Antibody Mutations at the Surface of a LexA Family Protein

A phenylalanine in a surface loop marks this site on a LexA family protein from Paenibacillus, and the starting antibody Fv surrounded it with side chains from all three heavy-chain CDRs. All structures and binding outcomes described here were computed, and none was measured.

Target sequence: MRPLNLLFSNRAENERELEIVQIPIYGTIKAGYDYMAEQNILGYKVAAKKDVANGEYFYLIIKGDSMIDEGIREGMHVLVRKQTFVENGKIGVVIVNGDEATLKRVFYDGSSVILQASNKTVPPRVLSVGEVMVQGQVVSVTFDV

Starting Fv: VH: QVQLQESGPGLVAPSQSLSITCTVSGFSLTSSNINWVRQPPGKGLEWLGMIFSDGFTIYNSALKSRLSISKDNSKSQVFLKMNSLHTDDTARYYCARLEPTALDYWGQGTTLTVSS VL: DIVLTQSPASLSASVGETVTITCRASGNVLGSVAWYQQKQGKSPQLLVYSASKLEDGVPSRFSGSGSGTQYSLKINSLQPEDFGSYYCQHYNAGSATFGGGTKLEIK

Predicted starting complex, target first:
């Protein structure tokens, strides 16, 4: 319905259409050969292009409870911006020593990295920066009802 | 148009300090991460450190005790300081922008010679 | 920490030949590898990121491949402007590491 679009000089705003893109969904991913490859895509979710225009994005389905105190539970989807770093204090998708990908808050201290779960039963880990592989930074959380 | 440009003293005596400025244009330091890389004459590339968009810094562990990276967002400038210079610090010094997965734009570099 | 070993350290080739440069990581780097070209006296320029993705404006005769600990840069049908040095790079959370470089010279 475009009742007011044709009546005002804000036609450009009212004729703007949201461009959409499809964002791939990956399941619980263990570190290894081709885990982010096209054949591992479980499906897609639609996003507005303007919300993801400044990078490459993917969804990851959550396994485990390392971020339970943030309200992030198994089965939820996290939207991840693909990048080789996580900004200080943000949640990242990280891999340690070839282990399964997990979510942690990432803090820097010179040449060390502190990986902190948001789960009171999981102690923080202090690692050298060279021991931590970053897959991306979490930007939002969603779930299907 | 994205650009980075380094400027520095050129020649410095041993045991003194280096200060190099990276001036950027075409993008904001509040949304970007800037790396410092050096290259001794005839040798390969060595990463020195990075300053994040929010001002946090990380450094090459072998050089951390001598390095300091800072910035002035309003002047679009990033600063590299290095103390206790040795002749082995003679190199071309680059600043480069990290864009999600790689260093996509580099400055021209500035040469530092450490000589008595 | 990850160490990158490039081979060969240098090679000579003729215009029109195809060459491959390799980069071996001391541990699995999960495709987090970039390749740079540096012509003599110039700054490095990004060619490939994420192991196989070509940077905008880079000729399609360049290609990257690999996974795990083994990565390669291939240059099909060498052109005069392709001679220079090539570096692989791994970047993770808090550090970057460069390979030792490969010098590509005219035969």
């Amino acid at each position: 319905m475009r009742p007011l679009n044709l009546l005002f000089s804000n036609r450009a705003e009212n004729e703007r259409e949201l461009e959409i893109v499809q964002i791939p969904i990956y399941g619980t991913i263990k570190a290894g050969y081709d885990y982010m490859a096209e054949q591992n895509i479980l499906g897609y979710k639609v996003a507005a292009k303007k919300d993801v225009a400044n990078g490459e994005y993917f969804y990851l389905i959550i396994k485990g409870d390392s971020m339970i105190d943030e309200g992030i539970r198994e089965g939820m989807h996290v939207l991840v911006r693909k990048q080789t770093f996580v900004e200080n204090g943000k949640i990242g998708v990280v891999i340690v020593n070839g282990d399964e990908a997990t979510l942690k808050r990432v803090f820097y201290d010179g040449s060390s990295v502190i990986l902190q779960a948001s789960n009171k039963t999981v102690p923080p880990r202090v690692l050298s920066v060279g021991e931590v592989m970053v897959q991306g930074q979490v930007v939002s959380v969603t779930f299907d009802v | 148009q994205v650009q980075l440009q380094e400027s520095g003293p050129g020649l410095v005596a041993p045991s003194q300090s280096l200060s190099i400025t990276c001036t950027v244009s075409g993008f904001s330091l509040t949304s970007s991460n800037i790396n410092w890389v050096r290259q001794p004459p005839g040798k390969g590339l060595e990463w020195l450190g990075m300053i994040f968009s929010d001002g946090f810094t990380i450094y090459n562990s072998a050089l951390k005790s001598r390095l300091s990276i800072s910035k002035d967002n309003s002047k679009s400038q990033v600063f590299l300081k290095m103390n206790s210079l040795h002749t082995d610090d003679t190199a071309r010094y680059y600043c480069a922008r990290l864009e999600p997965t790689a260093l996509d734009y580099w400055g021209q570099g500035t040469t530092l010679t450490v000589s008595s | 920490d990850i160490v990158l070993t490039q081979s060969p350290a240098s090679l000579s080739a003729s215009v029109g030949e195809t060459v491959t440069i390799t980069c071996r990581a001391s541990g699995n780097v999960l495709g987090s590898v970039a390749w740079y070209q540096q012509k003599q006296g110039k700054s490095p320029q990004l060619l490939v990121y994420s192991a196989s993705k070509l940077e905008d404006g880079v000729p399609s005769r360049f290609s990257g491949s690999g996974s795990g600990t083994q990565y390669s840069l291939k240059i099909n049908s060498l052109q005069p402007e392709d001679f220079g040095s090539y570096y692989c790079q791994h970047y993770n959370a808090g550090s970057a590491t460069f390979g030792g470089g490969t010098k590509l010279e005219i035969k």

Antibody residues carry H: or L: for the heavy or light chain and are numbered sequentially along each, while target residues have no prefix. Each design was built on and compared with the working design, the best one up to that point.

Design 1. L:Leu30→Tyr replaced a CDR-L1 leucine lying against Ala31, Tyr35, Ile95 and Met133. The predicted binding verdict was neutral, and the mutation was set aside. Tyrosine exchanged the Tyr35 contact for one with Gln135, apparently an even trade.

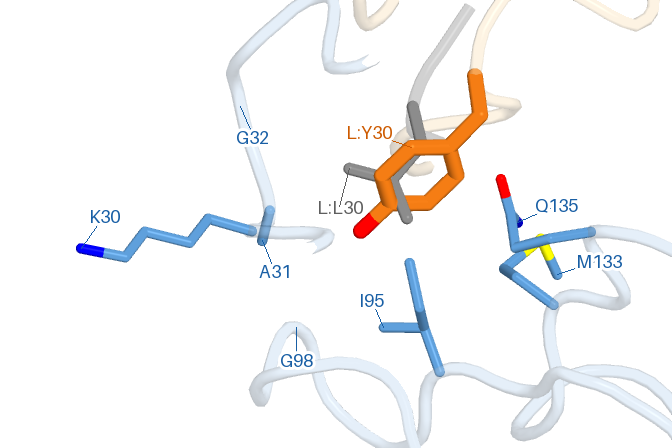
L:Leu30→Tyr, with the old side chain gray, the new one orange, and target residues including Ile95 and Met133 blue. Each close-up shows one of several predicted models, with close polar atoms joined by dashes; the description keeps to bonds found in a majority of the models.

Design 2. H:Phe56→Tyr + L:Gly94→Lys changed a CDR-H2 ring touching Asn88 and a CDR-L3 glycine grazing Tyr108 and Val129. Binding dropped sharply, per the model. The antibody could not be placed reliably, so contacts offered no explanation.

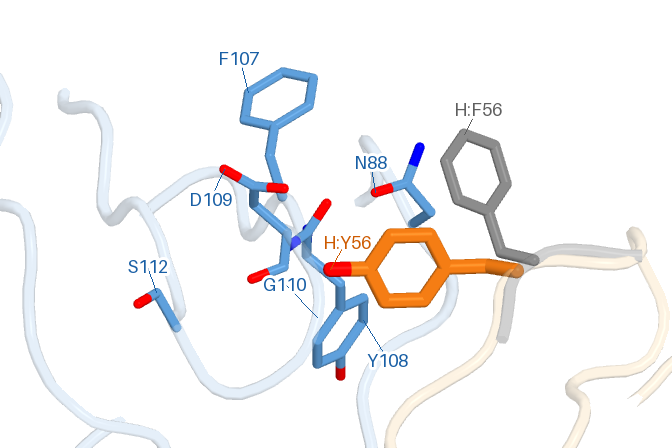
H:Phe56→Tyr overlaid on the earlier pose, near Asn88 and Tyr108.

Design 3. L:Leu30→Tyr + L:Ser32→Asp combined the first mutation with one at a CDR-L1 serine that only brushed Thr84. With both installed, the Fv was predicted to be a superior binder and became the working design. L:Asp32 formed a salt bridge with Lys82 and a hydrogen bond to Gln135. Since tyrosine alone had been neutral, the aspartate probably supplied the gain.

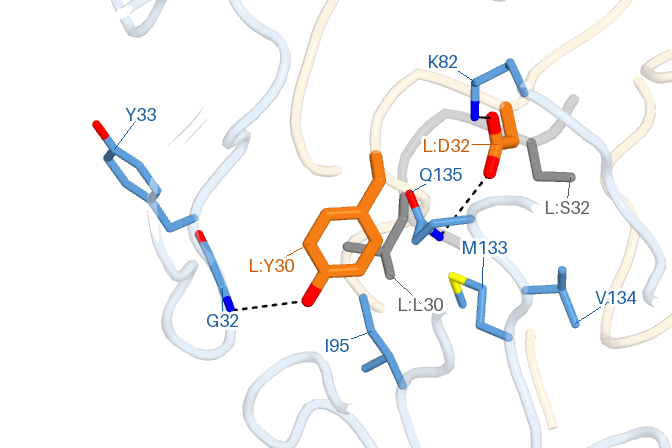
L:Leu30→Tyr + L:Ser32→Asp beside Lys82, Ile95, Met133 and Gln135.

Design 4. L:Asn92→Asp altered a CDR-L3 amide hydrogen-bonded to the Gly130 backbone. The computed verdict was unfavorable. Aspartate still touched Gly130 but lost the bond, plausibly because a carboxylate cannot donate a hydrogen as an amide can.

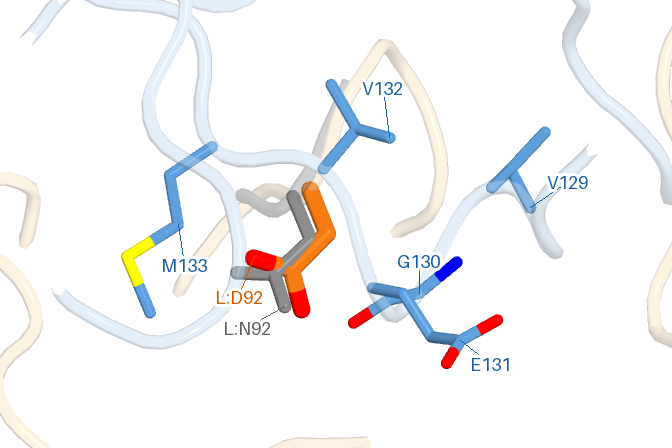
L:Asn92→Asp beside Gly130 and Glu131.

Design 5. L:Asp32→Thr removed the carboxylate paired with Lys82 and Gln135. Modelled binding dropped. Threonine rested on Thr84 and kept neither polar link, supporting the inference that this spot suited a negative charge.

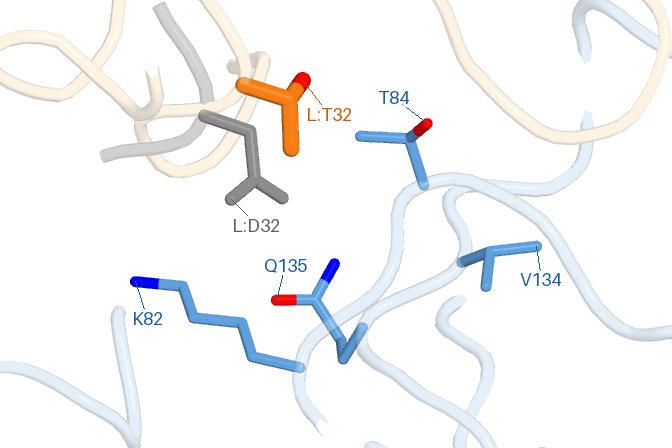
L:Asp32→Thr with Lys82, Thr84 and Gln135.

Design 6. L:Tyr91→Ser shrank a CDR-L3 residue that leaned on Thr84. The result was a superior binder in the prediction and became the working design. Serine kept that contact and added a hydrogen bond to Thr84, while H:Ile58, H:Pro100 and H:Thr101 gained contacts. The smaller side chain may have let both chains settle closer to the target.

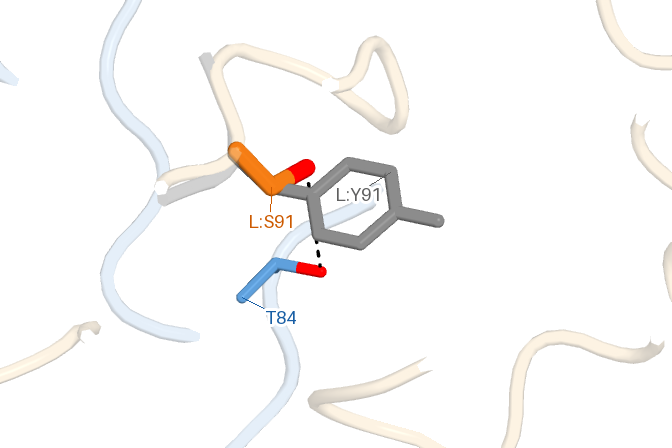
L:Tyr91→Ser next to Thr84.

Design 7. H:Ile58→Asn + L:Asn92→Trp replaced a CDR-H2 isoleucine touching Tyr108 and Val129 and the asparagine nestled against Gly130, Val132 and Met133. The predicted verdict was strongly unfavorable. No dependable pose emerged, so lost hydrophobic contact and excess bulk both remained possible causes.

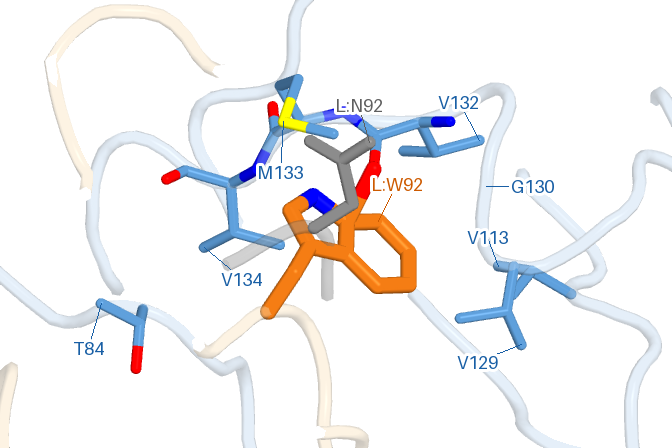
L:Asn92→Trp near Gly130, Val132 and Met133.

Design 8. L:Tyr30→Ser removed the ring covering Ile95 and Met133. Binding fell steeply, per the model. Serine only skimmed Ala31, Gly32 and Met133, and the antibody shifted. It was probably too small and polar to cover this hydrophobic patch.

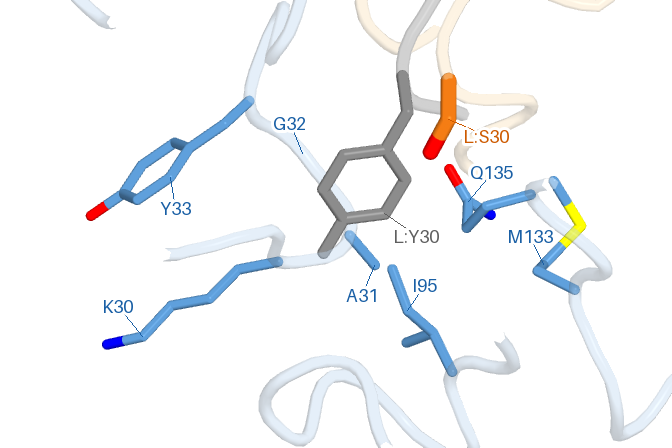
L:Tyr30→Ser with Ala31, Ile95 and Met133.

Design 9. L:Gly94→Met added a side chain to a glycine that by now shared a backbone hydrogen bond with Thr84. With it installed, the Fv was predicted to be a far inferior binder. Methionine reached Tyr108, Val113 and Val129, but the pose moved, the backbone bond vanished, and H:Ile58 lost Tyr108 and Val129. The close fit seemed to leave no room for a long side chain.

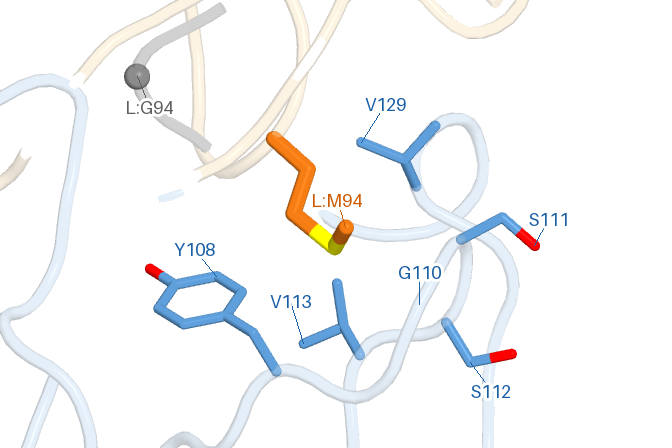
L:Gly94→Met near Tyr108, Val113 and Val129, with the old binder overlaid on the new pose.

Design 10. L:His90→Phe exchanged a CDR-L3 ring resting on Met133. The computed verdict was unfavorable. Phenylalanine kept that contact, but L:Ser91 let go of Thr84 and L:Asp32 lost its bond to Gln135. The polar histidine may have helped position these neighbors.

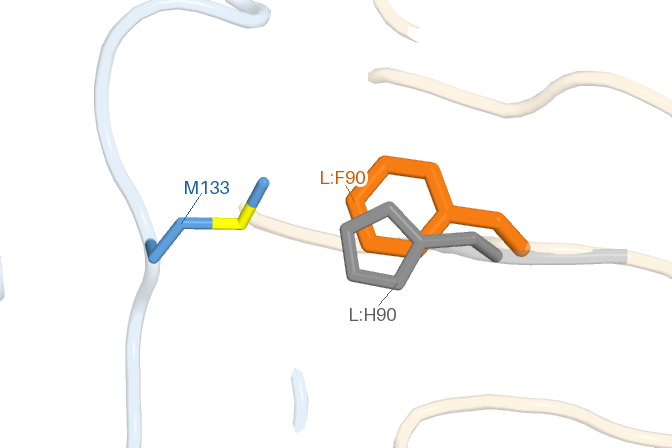
L:His90→Phe beside Met133.

Design 11. H:Asn33→Asp + L:Tyr30→Lys changed a CDR-H1 residue at the edge of Phe85 and the ring over Ile95 and Met133. Predicted binding dropped sharply. H:Asp33 sat near the likewise negative Glu87, while L:Lys30 kept Met133 but lost Ile95. Charge repulsion and poorer hydrophobic cover could each have contributed.

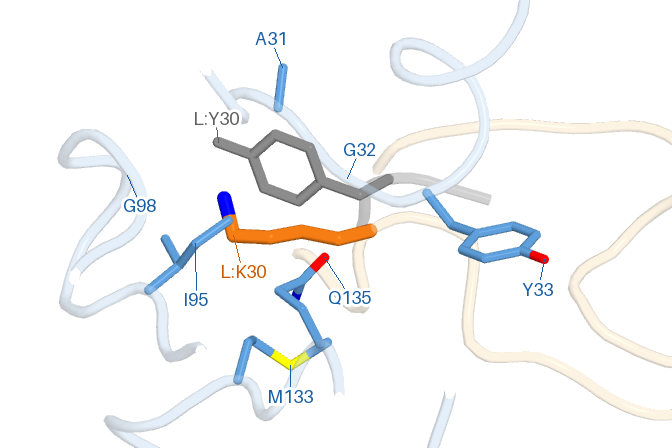
L:Tyr30→Lys with Ile95 and Met133.

Design 12. H:Phe52→Trp enlarged the CDR-H2 ring set against Phe85 and Tyr108. This made a much weaker binder in the model. Tryptophan additionally reached Val86 and Glu87, but H:Pro100 lost a hydrogen bond to Thr84 and H:Ile58 left Val129. Its bulk probably disturbed the fit elsewhere.

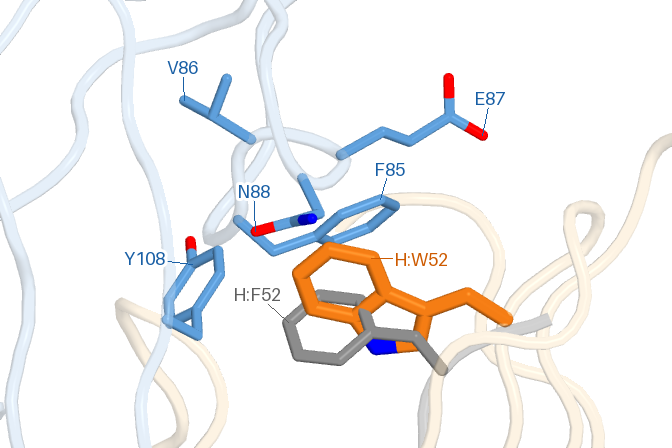
H:Phe52→Trp among Phe85, Val86, Glu87 and Tyr108.

Design 13. L:Val29→Leu + L:Tyr30→Leu altered a CDR-L1 valine grazing Met133 and the tyrosine on Ile95 and Met133. The predicted verdict was unfavorable. L:Leu29 stayed peripheral, and L:Leu30 touched Ala31 and Met133 but missed Ile95. Leucine had earlier matched tyrosine, so the enlarged neighbor or the mutations adopted since might explain the difference.

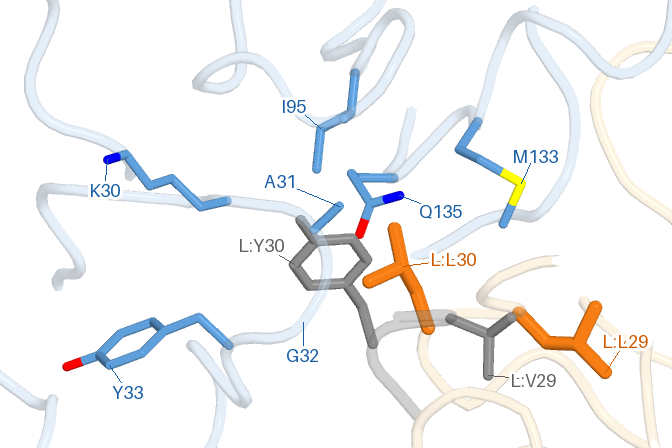
L:Val29→Leu + L:Tyr30→Leu near Ala31, Ile95 and Met133.

Design 14. L:Ser91→Arg + L:Gly94→Tyr replaced two small residues, both hydrogen-bonded to Thr84. Modelled binding fell steeply. There was no trustworthy pose to inspect, although crowding around CDR-L3 was a plausible cause.

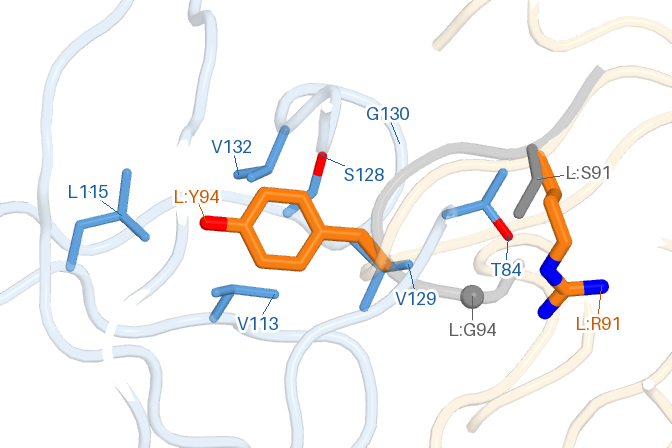
L:Ser91→Arg + L:Gly94→Tyr overlaid on the earlier pose, near Thr84 and Val129.

Design 15. L:Asn28→Met + L:Tyr30→Ile changed a CDR-L1 asparagine skimming Gly32 and Met133, along with the ring on Ile95 and Met133. The Fv was predicted to be an equivalent binder, and the working design stood. L:Met28 lay against Gly32, L:Ile30 against Ala31 and Gln135, and L:Val29 against Met133. This redistributed packing apparently made up for the ring.

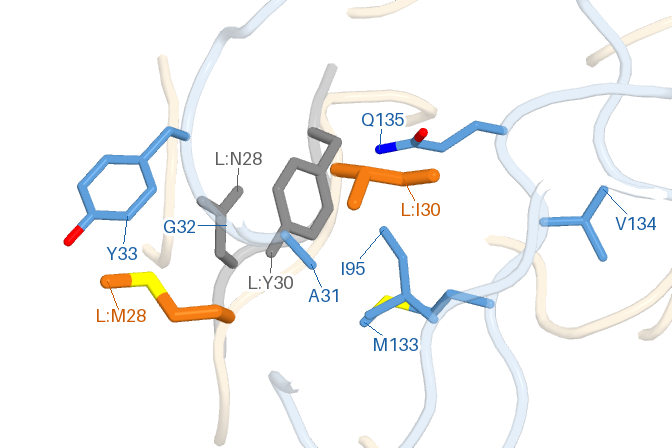
L:Asn28→Met + L:Tyr30→Ile with Ala31, Gly32, Met133 and Gln135.

Design 16. L:His90→Ala + L:Asn92→Leu removed the ring on Met133 and the amide bonded to Gly130. The computed verdict was unfavorable. Alanine made no lasting contact, and leucine touched Gly130 and Met133 without the hydrogen bond. Either loss could have mattered.

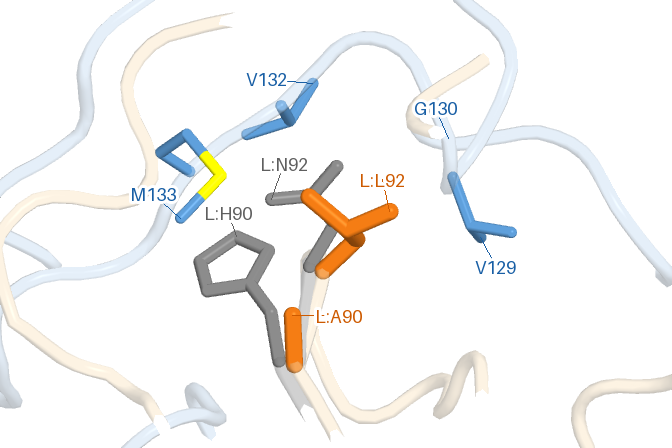
L:His90→Ala + L:Asn92→Leu beside Gly130 and Met133.

Design 17. H:Asn33→Asp + L:Ser91→Ala changed the asparagine bordering Phe85 and the serine bonded to Thr84. Binding dropped, per the model. In a shifted pose, L:Ala91 touched Phe85, H:Asp33 had no stable partner, and L:Asp32 lost its links to Lys82 and Gln135. The missing hydroxyl may have contributed, but neither mutation was tested alone.

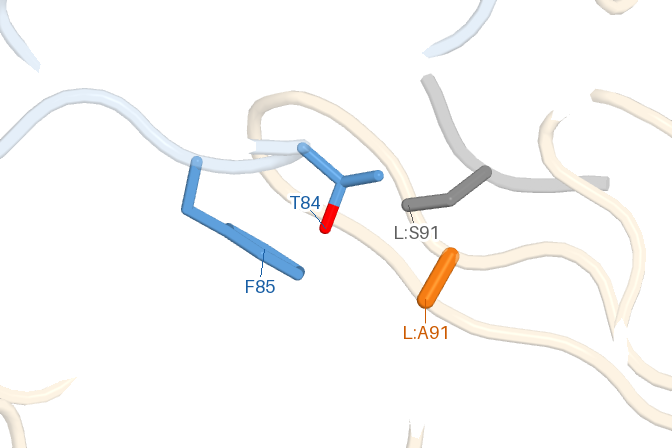
L:Ser91→Ala with Thr84 and Phe85.

The best overall was design 6, carrying L:Leu30→Tyr + L:Ser32→Asp + L:Tyr91→Ser. It was predicted to bind far better than the starting Fv, with a confidently modelled interface.

Final Fv: VH: QVQLQESGPGLVAPSQSLSITCTVSGFSLTSSNINWVRQPPGKGLEWLGMIFSDGFTIYNSALKSRLSISKDNSKSQVFLKMNSLHTDDTARYYCARLEPTALDYWGQGTTLTVSS VL: DIVLTQSPASLSASVGETVTITCRASGNVYGDVAWYQQKQGKSPQLLVYSASKLEDGVPSRFSGSGSGTQYSLKINSLQPEDFGSYYCQHSNAGSATFGGGTKLEIK

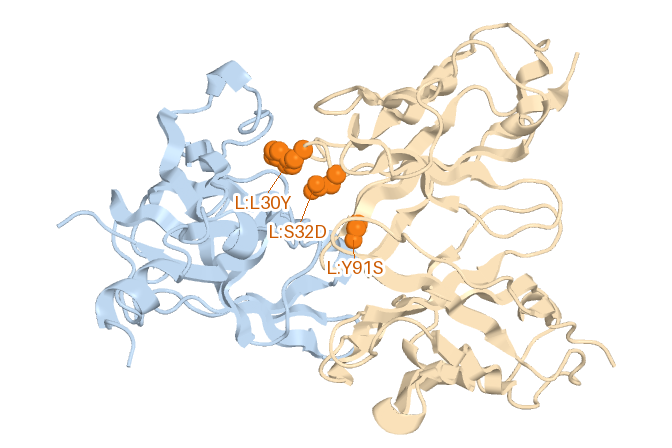
The final complex, with the target pale blue, the binder pale orange, and side chains that differ from the start as orange spheres.

The predictions favored small, polar partners around Lys82 and Thr84. L:Asp32 supplied a negative charge for Lys82 and a hydrogen bond to Gln135, while L:Ser91 and the backbones of H:Pro100, L:Ala93 and L:Gly94 bonded to Thr84. Nearby, the preferred residues were histidine at L:90, against Met133, and asparagine at L:92, bonded to the Gly130 backbone.

Hydrophobic cover flanked this polar center. L:30 called for a sizeable, largely nonpolar side chain near Ile95 and Met133, and phenylalanine at H:52 suited Phe85 and Tyr108. The contacts of H:Ile58 with Tyr108, H:Leu98 with Phe85 and L:Lys53 with Glu56 were retained, though never probed individually.

The predictions argued against a long side chain at L:94, a larger ring at H:52, a small polar residue at L:30 and, less certainly, a negative charge near Glu87. Extra local contacts were a poor bargain when they came at the expense of the hydrogen bonds to Thr84.